The target is a bacterial GATA-type domain-containing protein.

Target sequence: MGHNDHMEDDGFNDFLQEVLNGESLEKATEGITKLVIDKGVNSLSEKQRYVFKRDVLDVYTIDGCTRCESPVPWSEMYAATDNGGLCNYCWHMSEKIKHE

Starting antibody Fv, numbered sequentially along each chain: VH: QVQLVQSGAEVKKPGASVKVSCKGSGYEFLLYKLHWVRQAPGQRLEWIGEIELLVLKTKYNQKFKGRVTLTVDISASTAYMELSSLRSEDTAVYYCARGGRSKSAGFGIWGQGTLVTVSS VL: DVVMTQSPLSLPVTPGEPASISCRSSQSLLRSNGRNYLNWYLQKPGQSPQLLIYGASKRFSGVPDRFSGSGSGTDFTLKISRVEAEDVGVYYCMQNLEAPYTFGQGTKVEIK

The predicted pose of the binder on its target:
Amino acid sequence: MGHNDHMEDDGFNDFLQEVLNGESLEKATEGITKLVIDKGVNSLSEKQRYVFKRDVLDVYTIDGCTRCESPVPWSEMYAATDNGGLCNYCWHMSEKIKHE
Amino acid sequence: QVQLVQSGAEVKKPGASVKVSCKGSGYEFLLYKLHWVRQAPGQRLEWIGEIELLVLKTKYNQKFKGRVTLTVDISASTAYMELSSLRSEDTAVYYCARGGRSKSAGFGIWGQGTLVTVSS
Amino acid sequence: DVVMTQSPLSLPVTPGEPASISCRSSQSLLRSNGRNYLNWYLQKPGQSPQLLIYGASKRFSGVPDRFSGSGSGTDFTLKISRVEAEDVGVYYCMQNLEAPYTFGQGTKVEIK
């Protein structure tokens, strides 16, 4: 499985599941997120898409790695929200620098 | 495979409208912005506008002054660009392109282009 | 609008030799987040544009490492370390910082 700078891989549903597992979402937001996992983004109404963007995507994704600016793959996205906004490569490089 | 497939060439008279389609496949269509870019013969590329598909938010190049409308048919994973009040200067190849998740990522996926010819 | 200016506009090359293309913007493309909003595209004859470089220096997936981008702020450079026959076409820089996004005039690279 290849991850690239434009996040063209799978892993989106796994990312959403990580959000569901790790966060206490509002009831409507939780339902919408589960619906996306079950039936895809296309199944959402216009109002549901707005909620999904505002309360899930805008909250739990970053606009690229804070170090290298590369798009963060879905498989790395939830961890990136907890590690200061770093892709796995830049997180690894950051950890190497800290070791003494 | 990730791809954008556009509708076929169009020949129009001045004053008419044209609607170019762009169908996305192989990825989550609504999660990305779609951009429209044109290229008149022998000219540089020119950005027309973008649509944030998830929430239907659009931005337009003011050069087109309300002549352009970007829309989507969600069930068909197909975006459209409509350009009205056509002029001979609008003769160009029209491209759709997908932006990346990051703003700085640029346009990594392009449609094959649609030639629009405006002639009397 | 941000004006993008390329030089040279025509660049005849011999295969195997290096090539360098300059792009200048009328305002800084560097934001306070440390990112430059500058792309490079290649349009081969009869084809759609293809992304080569984004963020001034990051190679897009599948782009050979003979292509490199550098620069910051208002001055940017695309380099091809050893030009190959398939590299012919028109190269465009584009800024994606501020709408309307704008392209340079293009640099036509051709085999002499």

All structures and binding effects described here are computed predictions, not laboratory measurements.

Step 1 combines VH E52D, VH R101K and VL G34N. VH Glu52 forms a salt bridge with target Lys53, VH Arg101 lies against target Trp74, and VL Gly34 grazes target Glu69. The prediction is a large regression from the parent, the best design so far, with no reliable binding pose. Both charges are conserved, so side-chain reach and shape may matter, though no single mutation can be blamed.

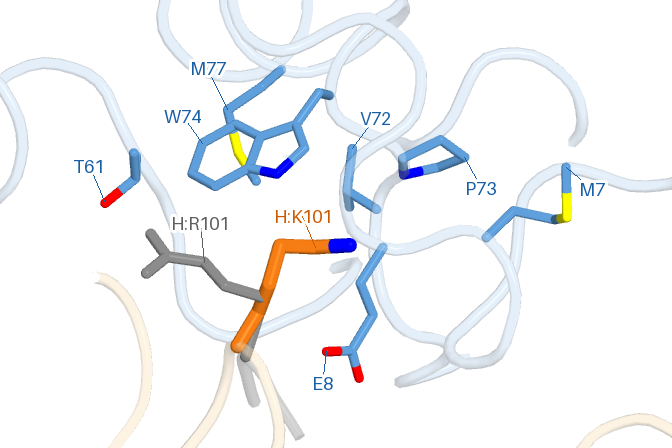
VH R101K near target Val72, Pro73 and Trp74, with the old side chain gray, the new one orange and target residues blue. Each close-up shows one of several predicted models, with close polar atoms joined by dashes; the text goes by what most predictions agree on, which may be fewer bonds.

Step 2 makes VH V55P, VH R101F and VL R35K. VH Val55 touches target Lys53, and VH Arg101 meets target Trp74. VL Arg35 hydrogen-bonds to the target backbone at Asp63, Gly64 and Cys65 and pairs with target Glu69. Predicted affinity stands far below the parent's, and the pose is uncertain. One possible cause is that lysine cannot reproduce arginine's spread of hydrogen bonds.

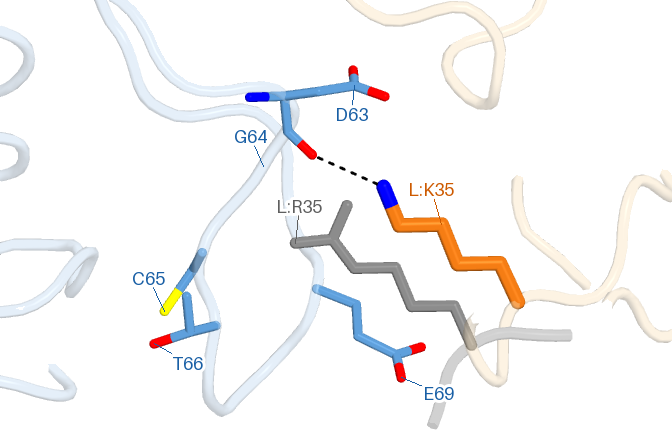
VL R35K beside target Asp63, Gly64, Cys65 and Glu69.

Step 3 joins VH L54F and VH S104R with VL R35K. VH Leu54 rests against target Arg49 and Lys53, bonding to the former through its backbone. VH Ser104 skims target Glu69, the salt-bridge partner of VL Arg35. With these mutations, engagement will likely be severely impaired. No dependable contacts emerge, but the two larger side chains may crowd the interface.

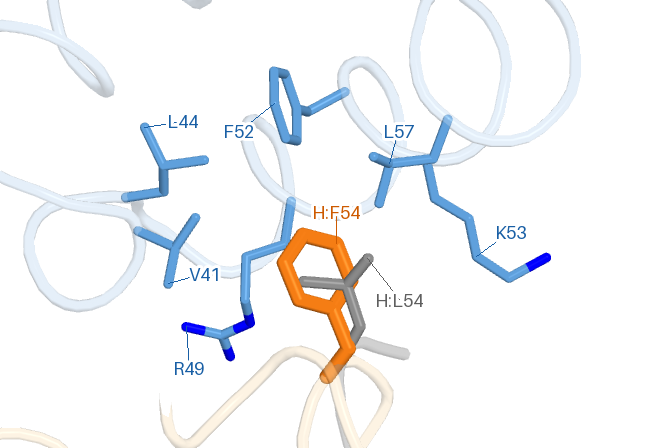
VH L54F among target Arg49, Phe52, Lys53 and Leu57.

Step 4 introduces VH L30G, VH E52R and VL R59A. VH Leu30 covers target Val41 and Asn42, VH Glu52 pairs with target Lys53, and VL Arg59 has no lasting contact. The variant is predicted to bind much more weakly and cannot be placed with confidence. Losing a hydrophobic contact and setting a positive charge opposite lysine could both contribute.

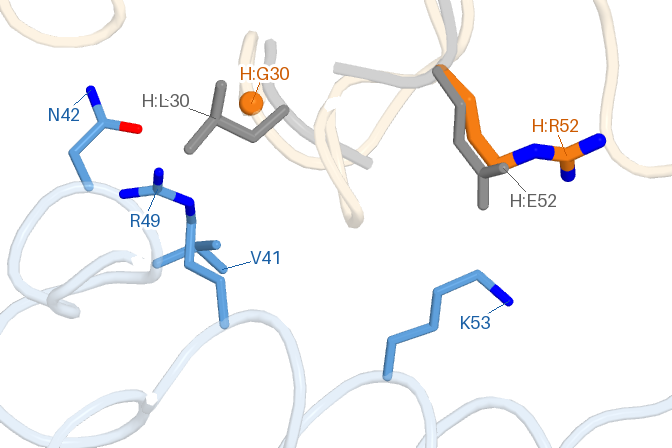
VH E52R and L30G, overlaid on the parent's pose, with target Val41, Asn42, Arg49 and Lys53.

Step 5 tests VH L31Y, VH S104T and VL R35D. VH Leu31 nestles against target Phe12 and Val41, while VH Ser104 brushes target Glu69 and VL Arg35 pairs with it. The computed result is a steep regression, without a trustworthy pose. Tyrosine may be too large for the hydrophobic patch, and aspartate may be repelled by the target's acidic loop.

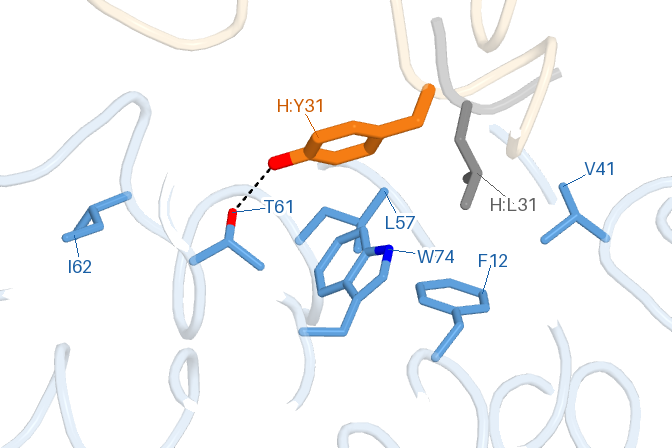
VH L31Y near target Phe12, Val41 and Leu57.

Step 6 makes VH L54F, VL F60S and VL S61L. Of the original residues, only VH Leu54 steadily touches the target, at Arg49 and Lys53. Modelled affinity falls far below the parent's, leaving the contacts unresolved. The phenyl ring may fit poorly, although the VL mutations could instead disturb the antibody's own structure.

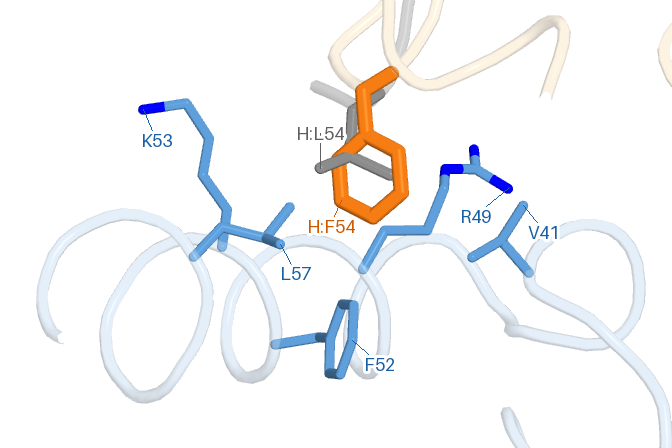
VH L54F with target Val41, Arg49, Phe52 and Lys53.

Step 7 brings together VH L30Q, VH Y32V and VL R35E. VH Leu30 contacts target Val41 and Asn42, VH Tyr32 just reaches target His6 and Trp74, and VL Arg35 holds the acidic loop. Engagement is expected to be badly impaired, and no clear pose results. Charge reversal near target Glu69 is one plausible cause, and lost hydrophobic surface in CDR-H1 is another.

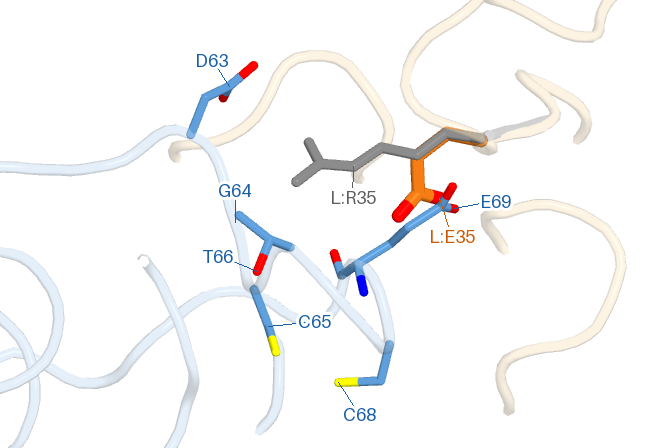
VL R35E, overlaid on the parent's pose, near target Asp63, Gly64 and Glu69.

Step 8 applies VH L54V, VH R98Y and VL Y54I. VH Leu54 meets target Arg49 and Lys53, VH Arg98 forms a salt bridge with target Glu8, and the framework residue VL Tyr54 leans on target Pro71. The variant is predicted to bind more weakly. Its pose is unreliable, but losing the charge pair and shrinking two contacting side chains could explain the decline.

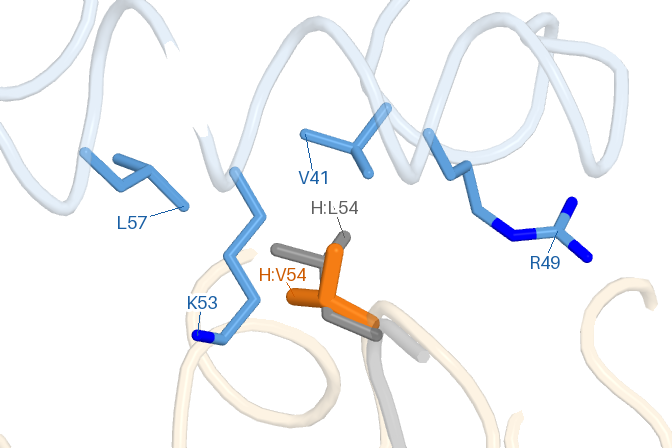
VH L54V beside target Arg49, Lys53 and Leu57.

Step 9 makes VL R35Y alone, replacing the arginine that bonds to the target's loop backbone and Glu69. The prediction is essentially unchanged, and the starting design remains the parent. The tyrosine lies against target Glu69, while VH Arg98 gains a salt bridge to target Asp9 and VH Ser104 bonds to the backbone of target Glu69. These gains may offset the lost bonds.

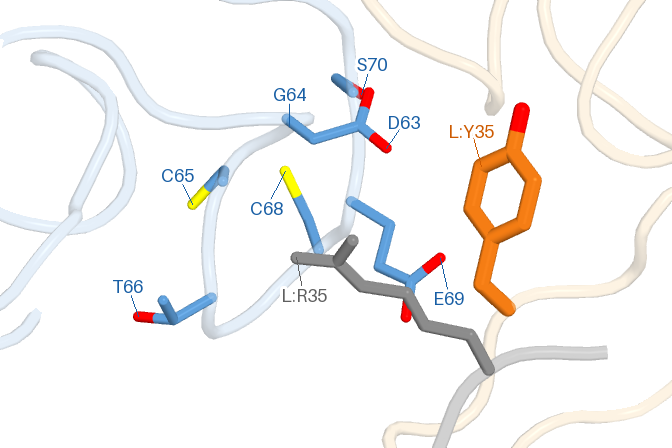
VL R35Y near target Asp63, Gly64 and Glu69.

Step 10 makes VL K58N in CDR-L2, where the lysine only grazes target Cys68. Predicted affinity stands above the parent's, and this variant becomes the new parent. VL Asn58 hydrogen-bonds to target Glu69. The shorter amide probably places a donor where the long, flexible lysine offered little.

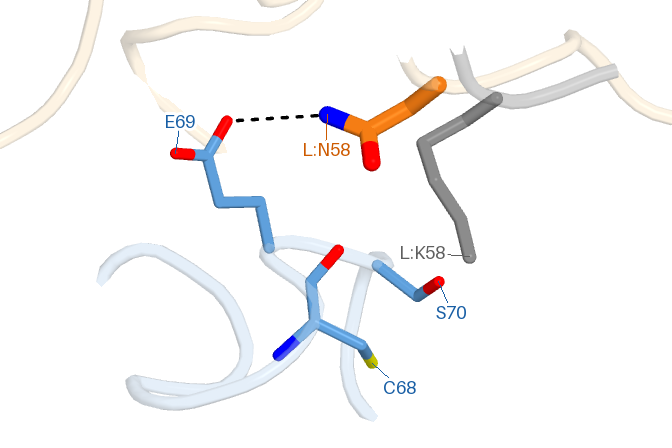
VL K58N beside target Cys68, Glu69 and Ser70.

Step 11 tries VL R35S. In this parent, the arginine bonds to the target backbone from Asp63 to Cys65 and touches target Glu69. Engagement will likely be impaired, so the parent stays. Serine hydrogen-bonds to target Glu69, but the backbone bonds disappear, as do the bond from VH Ser102 to target Asp63 and the packing of VH Glu52 against target Lys53. New contacts from VH Glu28 to target Phe12 and VH Ile74 to target Asn42 apparently do not compensate.

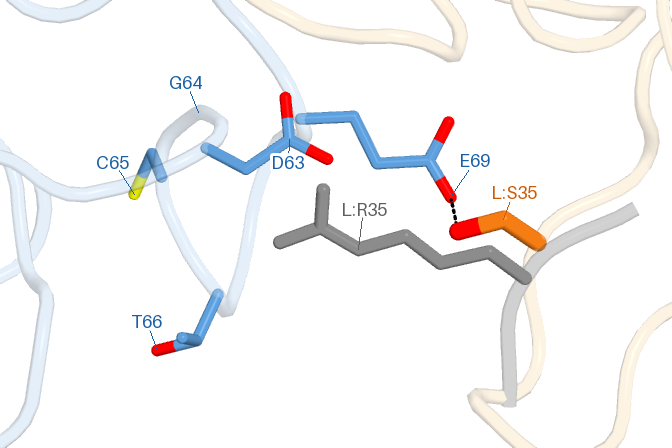
VL R35S with target Asp63, Gly64, Cys65 and Glu69.

Step 12 combines VH E52N, VH L54F and VL F60A. Both VH residues contact target Lys53, Glu52 through a salt bridge, whereas VL Phe60 has no stable target partner. Binding is predicted to be far weaker, with no settled pose. Removing the charge while enlarging its neighbor may spoil the fit of CDR-H2 against the target helix.

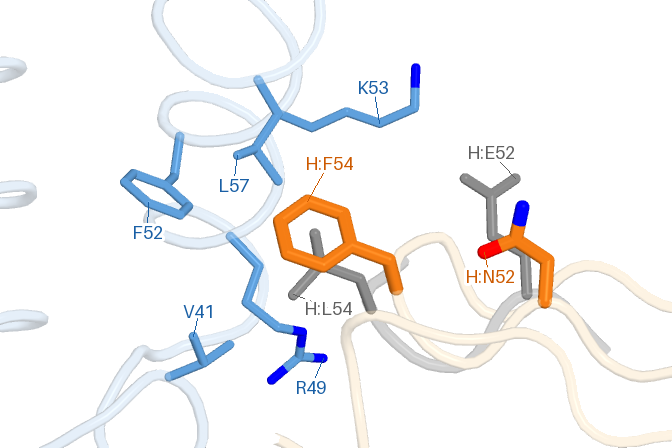
VH L54F and E52N near target Arg49, Phe52 and Lys53.

Step 13 makes VH V55P, VH K103G and VL R35K. VH Val55 touches target Lys53, the backbone of VH Lys103 bonds to target Asp63, and VL Arg35 grips the same target loop. The model gives a large regression and cannot position the variant reliably. Proline restricts a backbone and glycine loosens it, so altered loop shapes may contribute.

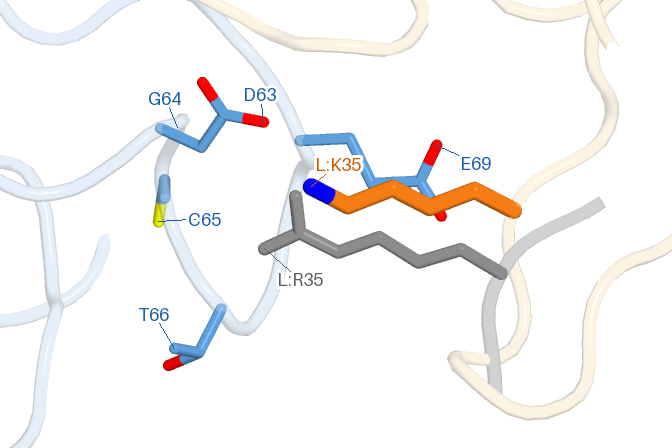
VL R35K facing target Asp63, Cys65 and Glu69.

Step 14 introduces VH S102R in CDR-H3, where serine hydrogen-bonds to target Asp63. Computed affinity stands far below the parent's. Arginine lies against target Asp63 and Pro71 without that bond, and VL Arg35 loses its bond to target Cys65, though VH Ile74 gains one to target Asn42. The bulky side chain probably disturbs a close fit, despite its complementary charge.

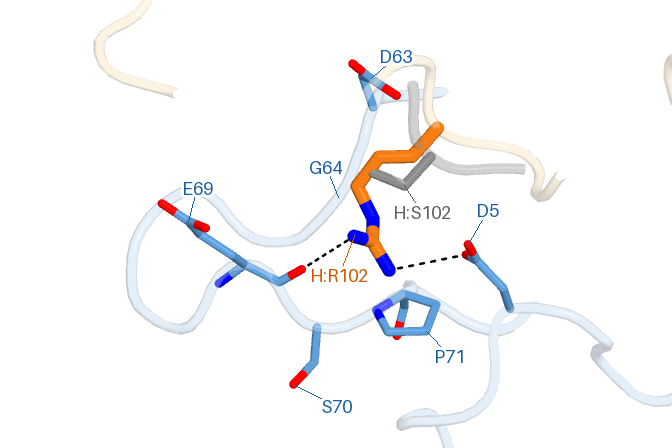
VH S102R among target Asp63, Gly64 and Pro71.

Step 15 tests VH S102D, VH S104L and VL N33H. VH Ser102 bonds to target Asp63, VH Ser104 lightly touches target Asp63 and Glu69, and VL Asn33 has no persistent contact. Engagement is expected to be enhanced, and all three mutations carry forward. VH Asp102 sits against target Asp63, VH Leu104 against target Glu69, and VH Val55 now reaches target Tyr50, while VL His33 remains unengaged. VH Lys103 loses its bond to target Asp63, and VL Arg35 lets go of target Gly64 and Glu69. Better packing may outweigh these losses, but the credit cannot be divided.

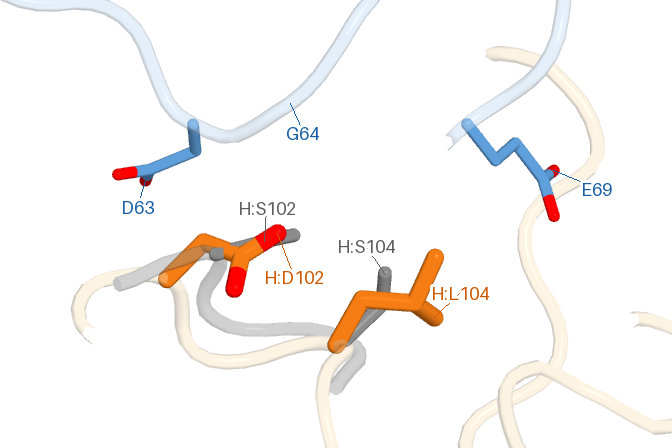
VH S102D and S104L beside target Asp63, Gly64 and Glu69.

Step 16 applies VH G26N, VH K103E and VL R35S. VH Gly26 skims target His6 and Met7, VH Lys103 now lacks a steady contact, and VL Arg35 bonds only to the backbone of target Asp63. The variant is predicted to bind more strongly and replaces the parent. VL Ser35 hydrogen-bonds to target Glu69, VH Asn26 brushes target Met7 and Glu8, and VH Glu103 finds no stable partner. Compared with step 11, the arginine has less to lose, which may make serine acceptable, although either accompanying mutation could account for the gain.

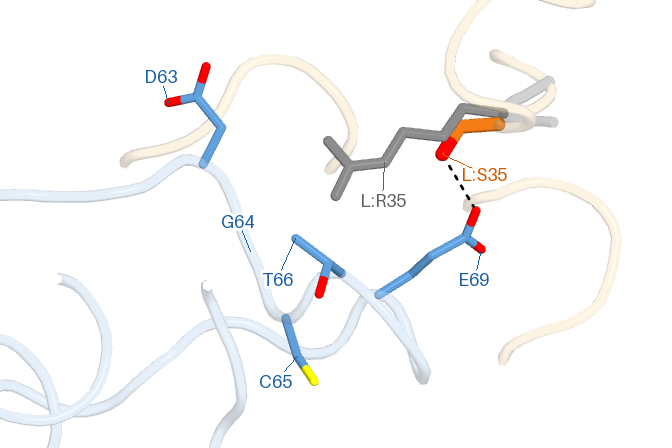
VL R35S near target Asp63, Gly64 and Glu69.

The best design overall carries VH G26N, S102D, K103E and S104L with VL N33H, R35S and K58N. It is predicted to bind far better than the starting antibody, through a confidently modelled interface.

Final sequence: VH: QVQLVQSGAEVKKPGASVKVSCKGSNYEFLLYKLHWVRQAPGQRLEWIGEIELLVLKTKYNQKFKGRVTLTVDISASTAYMELSSLRSEDTAVYYCARGGRDELAGFGIWGQGTLVTVSS VL: DVVMTQSPLSLPVTPGEPASISCRSSQSLLRSHGSNYLNWYLQKPGQSPQLLIYGASNRFSGVPDRFSGSGSGTDFTLKISRVEAEDVGVYYCMQNLEAPYTFGQGTKVEIK

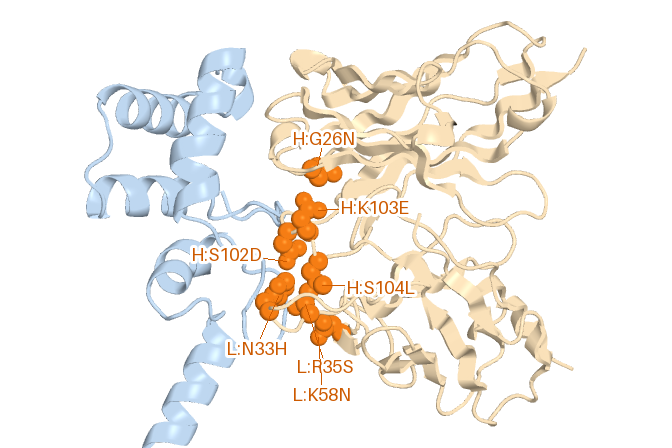
The final complex, with the target pale blue, the binder pale orange and side chains that differ from the start as orange spheres.

The predictions favor keeping aliphatic side chains against the target's helices: VH Leu30 at Val41 and Asn42, VH Leu31 at Phe12, and VH Leu54 and Val55 along the target's Arg49, Tyr50 and Lys53. They also favor retaining acidic VH Glu52 opposite target Lys53, basic VH Arg98 opposite target Glu8, and VH Arg101 against target Trp74 and the Val72 backbone. These positions change only in combinations, so their individual importance is inferred. In the final model, VH Glu28 and Tyr32 add hydrogen bonds to target Asp9.

Along the target's loop from Asp63 to Glu69, fit appears to count for more than positive charge. The favored arrangement surrounds target Glu69 with small, neutral hydrogen-bond donors at VL 58 and VL 35 and a leucine at VH 104, while a compact residue at VH 102 meets target Asp63. Only VL Asn58 shows a predicted benefit in isolation, and VL Ser35 depends on its context.

The clearest thing to avoid is arginine at VH 102. The predictions also disfavor combinations that replace VH Glu52, put phenylalanine at VH 54 or proline at VH 55, or place lysine or an acidic residue at VL 35.